Designing a nanobody against a FluMu gp41 family protein

A glutamate stands out on the helical surface of this target, the Mu-like prophage FluMu gp41 family protein of Burkholderia thailandensis. In the starting design, a nanobody's CDR2 loop hydrogen-bonds to it through both backbone and side chain.

Target sequence: MIITLKHPLKLATGETVSTLTLRRGKRKDMAAAAKYSSDAGEQEDFLFARLTGLTVEDIGELDLADAKQLADSFRDMVEERDAAVDASAPAGAAGRDVRIDGRDAAAAR

Starting nanobody: QVQLVESGGGLVQPGRSLRLSCAASGYSLSGKIVAWYRQAPGKQRELVASIFLASVTDYADSVKGRFTISRDNGKNTVYLQMNSLKPEDTAVYYCNVIDGNYWGQGTQVTVSS

Folding the sequences together gives this model.
Amino acid sequence: MIITLKHPLKLATGETVSTLTLRRGKRKDMAAAAKYSSDAGEQEDFLFARLTGLTVEDIGELDLADAKQLADSFRDMVEERDAAVDASAPAGAAGRDVRIDGRDAAAAR
Amino acid sequence: QVQLVESGGGLVQPGRSLRLSCAASGYSLSGKIVAWYRQAPGKQRELVASIFLASVTDYADSVKGRFTISRDNGKNTVYLQMNSLKPEDTAVYYCNVIDGNYWGQGTQVTVSS
């Protein structure tokens, strides 16, 4: 996925770019982000750096409008999580404190 | 062992605000997609908001601009700030961790004039 920046980014190398290429994320990318930090913001910056081929420092220099565009583009790439409306109704049983399940998310209808 | 507990629901007048919390135990929310769903009587459960990482969020059109989802991994908790509440927002609100299909018991939100 190619993202056109509204505000061109000057990289640490001195190069200025007007586009980013965002590849699809994989579970190993999430594992690396989790190992990098427990902070959600730091995990996100690290993940975006991996998926764009930039440094974390370069990601930190993005205009906020472009940072939002990057986050939205990433969200669009992973939106398949709810395509089938797979949330299930709580299956509360008497005496249990929370429905515990290993079942797939299924849409309540 | 995995437990999701929603809290912060209640009865409020239209135009008021509520903040819902979803606290997890026995399971780490870090790196997980967490969502708020709601179900009104006689209706299907609907997605309200979701969060991945810190700012990768999505909202139902009916709540955009009024509701904000956020997270605090240090507290293993996800929040839903609900502003400018309307009678249409009346529902049981559920927290869901999509990976692993974990659900809480729900918290009632009632908006009534």

Numbering is sequential along each chain rather than following an antibody scheme. All structures and outcomes here come from computation, so they are plausible predictions that no measurement has checked.

The glutamate is the target's E44, held by binder residues A54 and S55. Nearby, the binder's F52, L53 and V56 meet a largely nonpolar surface that includes the target's M30 and F74. Each step makes substitutions in the binder and compares the variant with the reference, the best design so far.

Step 1. What does A54T do in CDR2? Result: the variant is predicted to bind more weakly. A54 rests against the target's A40 while its backbone bonds to E44. With threonine, the binder cannot be placed reliably, perhaps because this snug spot has little room for a branched side chain.

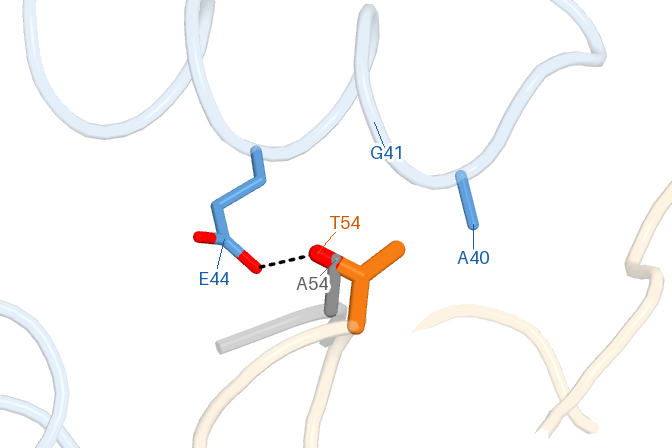
A54T near target A40, G41 and E44, with the old side chain gray, the new one orange and target residues blue. Only one of the repeated predictions is pictured each time, with dashes for its possible hydrogen bonds; the text goes by what most predictions agree on, which may be fewer bonds.

Step 2. How does G31S+F52L+S55P fare across CDR1 and CDR2? Result: it is expected to be a weaker binder. G31 grazes the target's M30 and Q43, F52 lies against M30 and F74, and S55 bonds to E44. The variant's placement is uncertain. Proline lacks both serine's hydroxyl and a backbone NH, making it a suspect, though the substitutions are not separated.

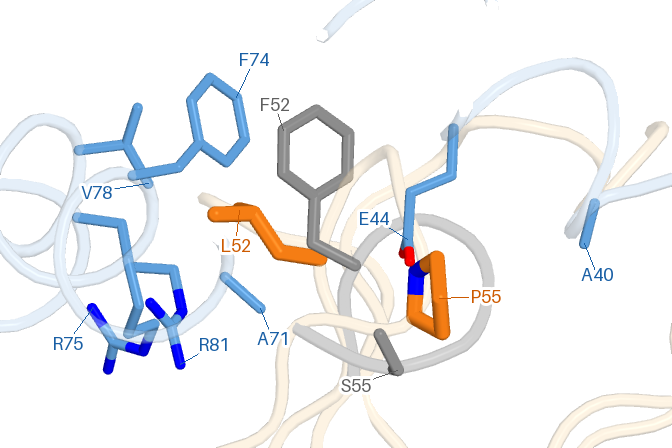
F52L+S55P laid onto the earlier pose, near target E44, F74 and V78.

Step 3. What happens when CDR3 receives I98S+G100R+Y102A? Result: predicted binding is about the same, and the reference stays. I98 only brushes the target's D82, while G100 and Y102 make no lasting contact. The binder shifts, but none of the new side chains engages the target.

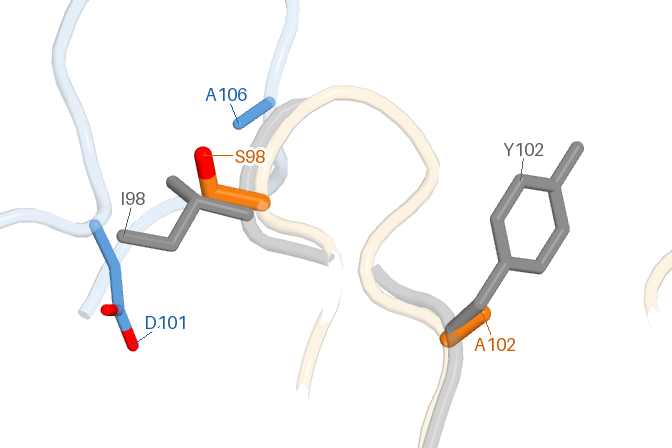
I98S+Y102A near target D101 and A106, with the old binder laid onto the new pose.

Step 4. What comes of G31M+A54S+S55F? Result: the variant is predicted to bind more weakly. Methionine adds bulk beside the target's M30 and Q43, and both residues holding E44 change. No dependable binding arrangement emerges. Phenylalanine cannot replace serine's side-chain hydrogen bond, which may be part of the cost.

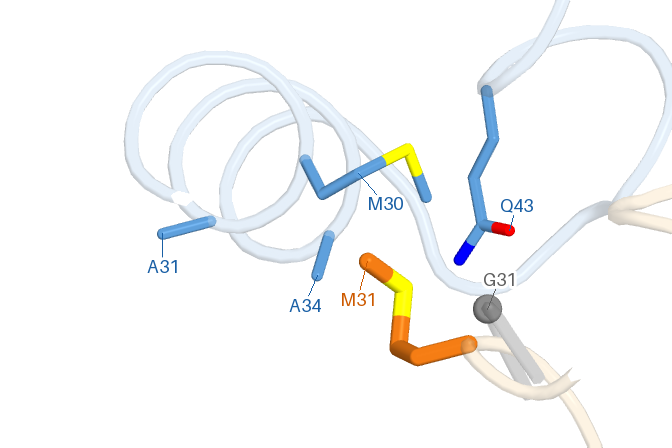
G31M laid onto the earlier pose, near target M30, A34 and Q43.

Step 5. How does S30W+S50G+L53T compare? Result: a weaker binder is expected. The binder's S30 hydrogen-bonds to the target's Q43, L53 nestles among M30, Q43 and E44, and S50 has no steady partner. Replacing a small polar group with a large ring and shortening the leucine could both hurt, but the variant's position is too uncertain to tell.

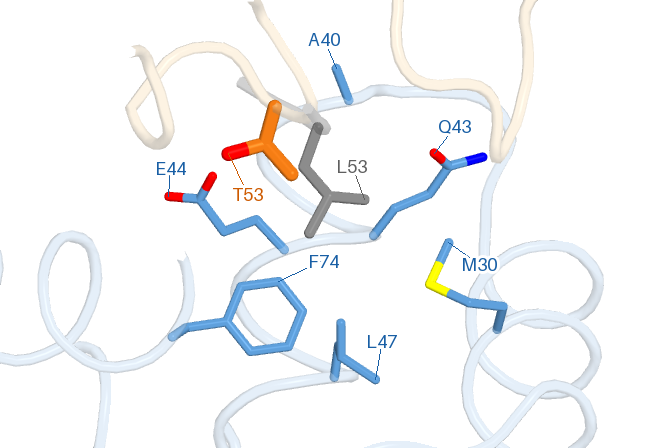
L53T laid onto the earlier pose, near target M30, Q43, E44 and L47.

Step 6. What does S50Q do at the base of CDR2? Result: this variant is predicted to bind more weakly. Serine has no lasting target contact to lose, yet with glutamine the binder finds no reliable position. The contacts do not explain why.

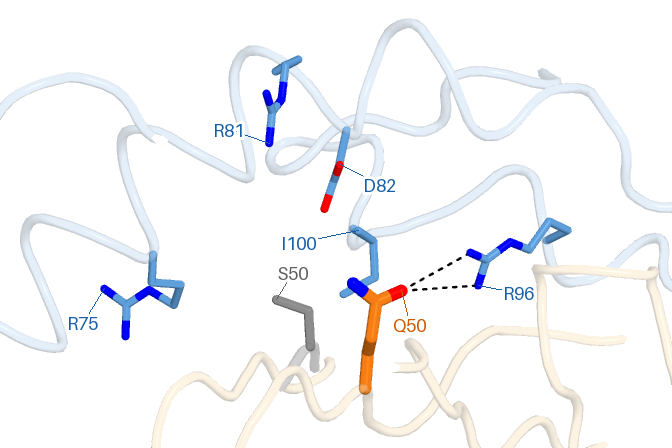
S50Q with target R75, R81 and D82.

Step 7. What is the effect of G31L+F52Y+L53G? Result: it is expected to be a weaker binder, with no trustworthy placement. Position 31 grows beside the target's M30 and Q43, and position 52 gains a hydroxyl near nonpolar M30 and F74. Glycine removes the leucine's packing against M30, Q43 and E44, a plausible but unisolated cause.

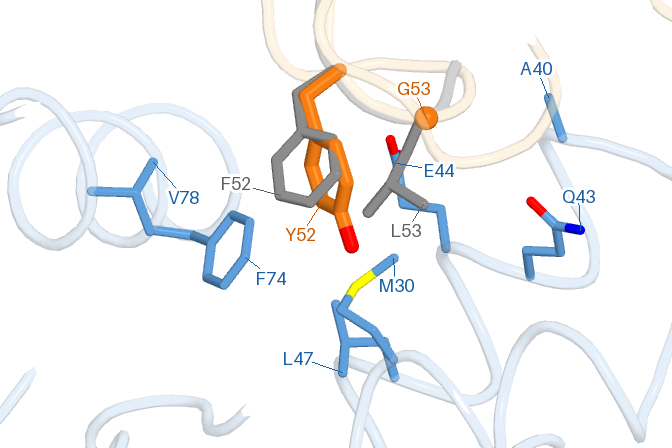
F52Y+L53G laid onto the earlier pose, near target M30, E44 and F74.

Step 8. How does S30M+F52M+A54V fare? Result: the design is predicted to bind more weakly, and its arrangement is unresolved. It gives up the hydroxyl that bonds to the target's Q43 and the ring against M30 and F74. Valine may also crowd the target's A40, echoing threonine in step 1.

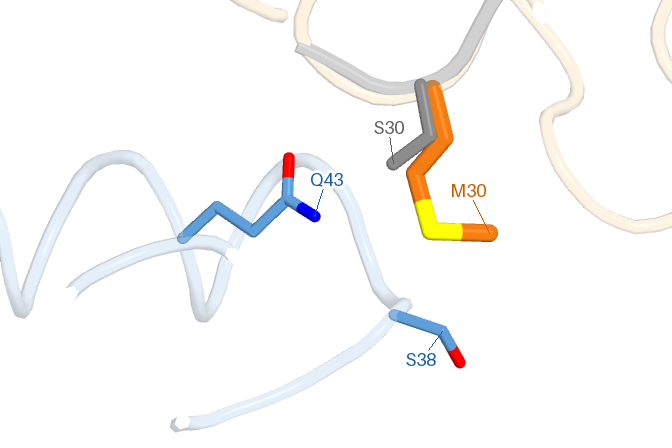
S30M laid onto the earlier pose, near target S38 and Q43.

Step 9. What happens when D58R reverses a charge in CDR2? Result: the variant is expected to be a much stronger binder and becomes the reference. Aspartate lies against the target's R75. Arginine, with the binder repositioned, forms a salt bridge to E79. It also sits near the like-charged R75, but reaching the acidic surface beyond apparently outweighs that repulsion.

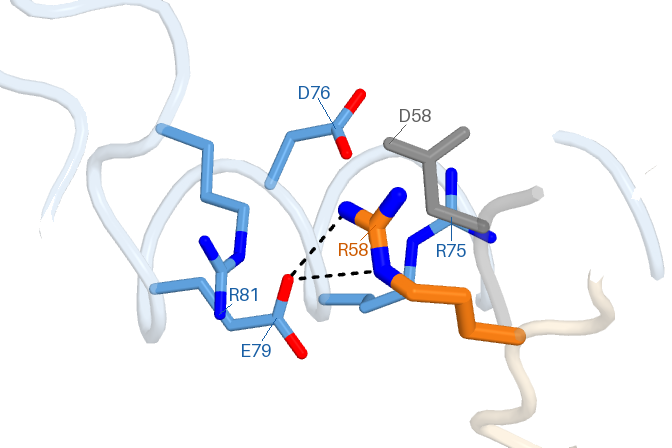
D58R with target R75, D76 and E79.

Step 10. What does S50N+F52I+G100L do? Result: predicted binding is essentially unchanged, so the reference stays. Isoleucine meets the target's M30, F74 and V78, just as F52 does in the reference, suggesting that a ring is dispensable. Positions 50 and 100 remain unengaged, while a shift brings the binder's L53 against M30 and L47.

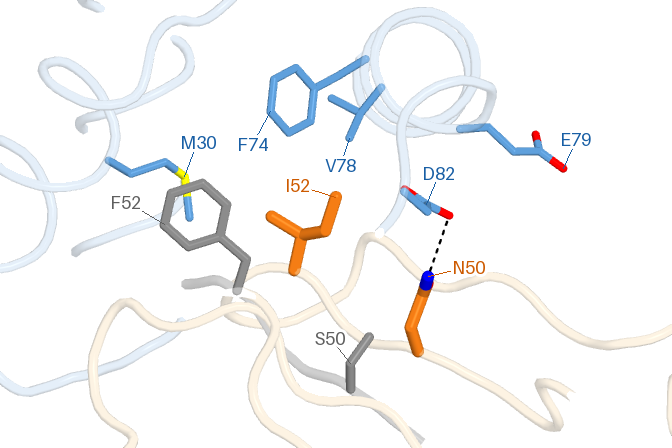
F52I+S50N with target M30, F74 and V78.

Step 11. What follows from F52Y+L53F+S55N in CDR2? Result: the variant is predicted to bind far more weakly and cannot be positioned with confidence. In the reference, F52 covers the target's M30, F74 and V78, while L53 leans on E44 and S55 bonds to it. All three grow, possibly straining the fit, but no single culprit is identified.

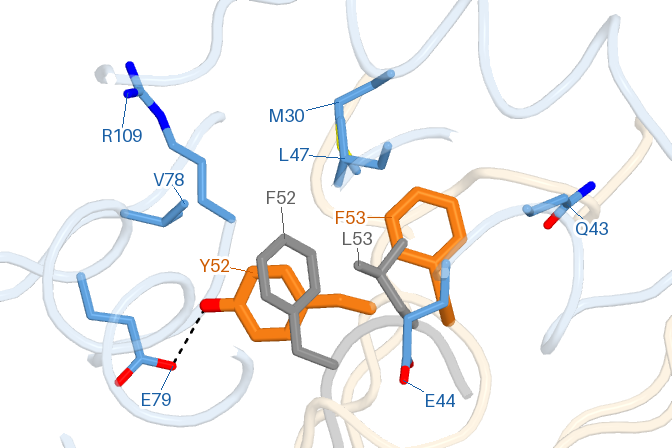
L53F+F52Y with target M30, E44, L47 and V78.

Step 12. What does I33S do in CDR1? Result: a much weaker binder is expected, with no dependable placement. I33 only skims the target's V78, which hardly explains so large a loss. Its nonpolar bulk may support the neighboring loops.

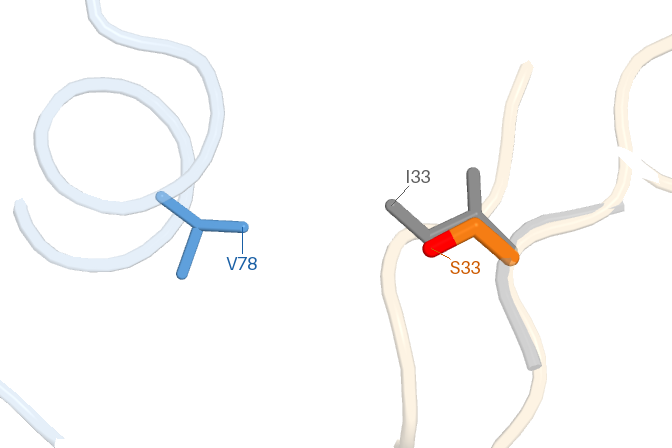
I33S laid onto the earlier pose, near target V78.

Step 13. How does S50G behave alone? Result: it is predicted to bind far more weakly. Neither residue contacts the target steadily, but the binder moves. Its L53 gains the target's M30 and L47, while F52 loses M30 and the T57 backbone loses its hydrogen bond to R75. Glycine may leave the base of CDR2 too flexible.

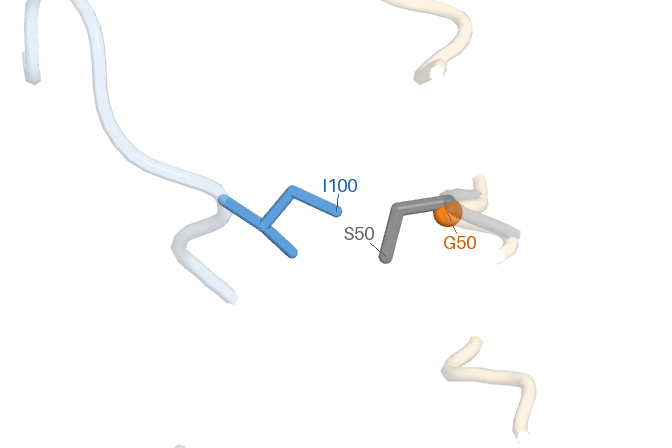
S50G near target I100, with the old binder laid onto the new pose.

Step 14. What is the effect of T57D in CDR2? Result: the variant is expected to be a far weaker binder, and its placement is uncertain. T57 bonds to the target's R75 through its backbone. Aspartate might seem a natural partner for arginine, but it may disturb the backbone shape that this bond needs.

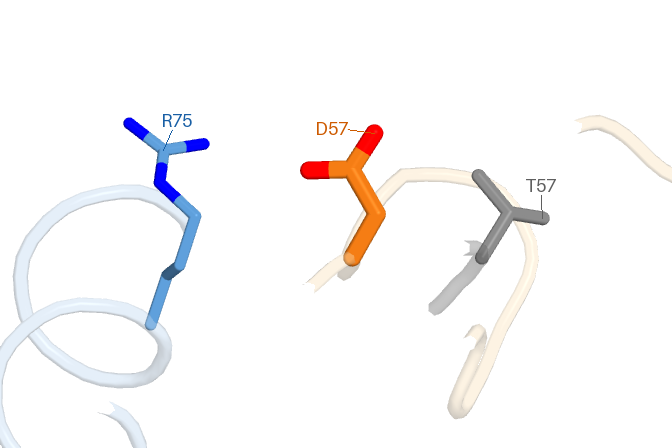
T57D beside target R75.

Step 15. What does I98K do in CDR3? Result: it is predicted to bind more tightly and becomes the reference. The binder shifts, yet neither side chain holds a steady target contact, so the contacts leave the gain unexplained. Longer-range attraction to the target's acidic D82 and D86 is one possibility.

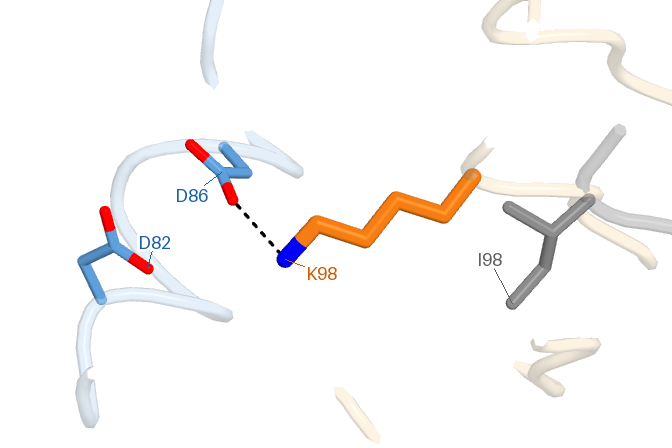
I98K with target D82 and D86.

Step 16. How does G31L+F52L+S55H fare? Result: it is expected to be a stronger binder and becomes the reference. Where glycine only grazed the target, L31 settles against M30, A34 and Q43. L52 keeps V78 but relinquishes M30 and F74. H55 preserves the backbone and side-chain bonds to E44 and also rests against it, while a shift brings L53 onto Q43. The credit belongs to the combination, since G31L and F52L each appeared earlier in variants predicted to be weaker.

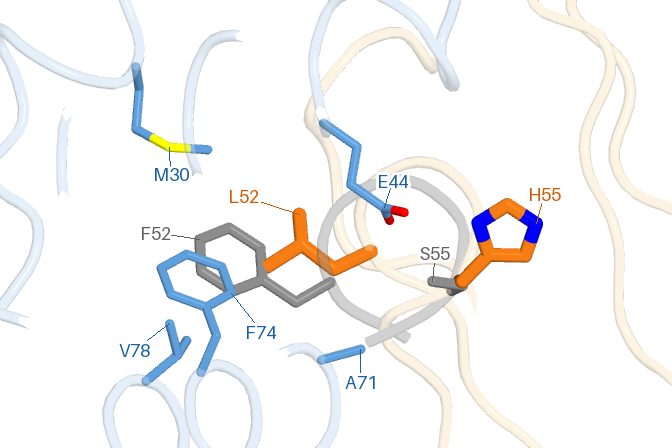
F52L+S55H with target M30, E44, F74 and V78.

The best design overall carries G31L+F52L+S55H+D58R+I98K. It is predicted to bind far more tightly than the start, with a confidently modelled interface.

Final nanobody: QVQLVESGGGLVQPGRSLRLSCAASGYSLSLKIVAWYRQAPGKQRELVASILLAHVTRYADSVKGRFTISRDNGKNTVYLQMNSLKPEDTAVYYCNVKDGNYWGQGTQVTVSS

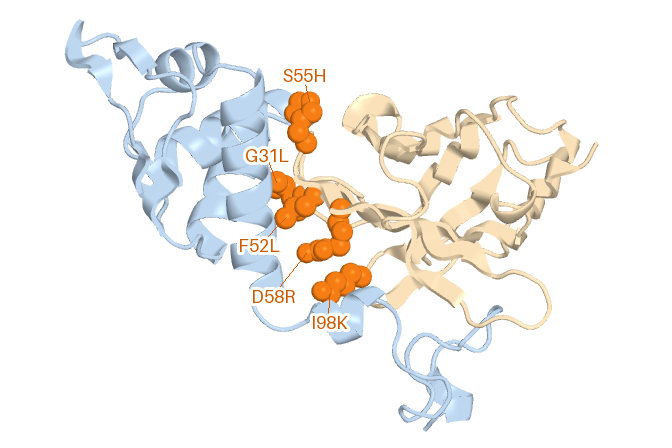
The final complex, with the target pale blue, the binder pale orange and side chains that differ from the start as orange spheres.

What does this target want? The predictions favor a binder led by CDR2. The target's E44 is held by the backbone of a small A54 and by a hydrogen-bonding residue at 55, serine or histidine. Nonpolar side chains surround this anchor: L31 against the target's M30, A34 and Q43, L52 against V78, L53 against Q43, E44 and F74, and V56 against A71, F74 and R75. At the edge, the binder's S30 bonds to Q43, and framework residues R71 and N73 meet A40 and the S38 backbone.

The predictions also favor positive charge toward the target's acidic patch. The binder's R58 ends up in salt bridges with D76, E79 and D86, and lysine helps at 98 without steady contact. They argue against branching at 54, serine at 33, glycine or glutamine at 50, and aspartate at 57, where threonine's backbone holds R75. Even positions that scarcely meet the target deserve care.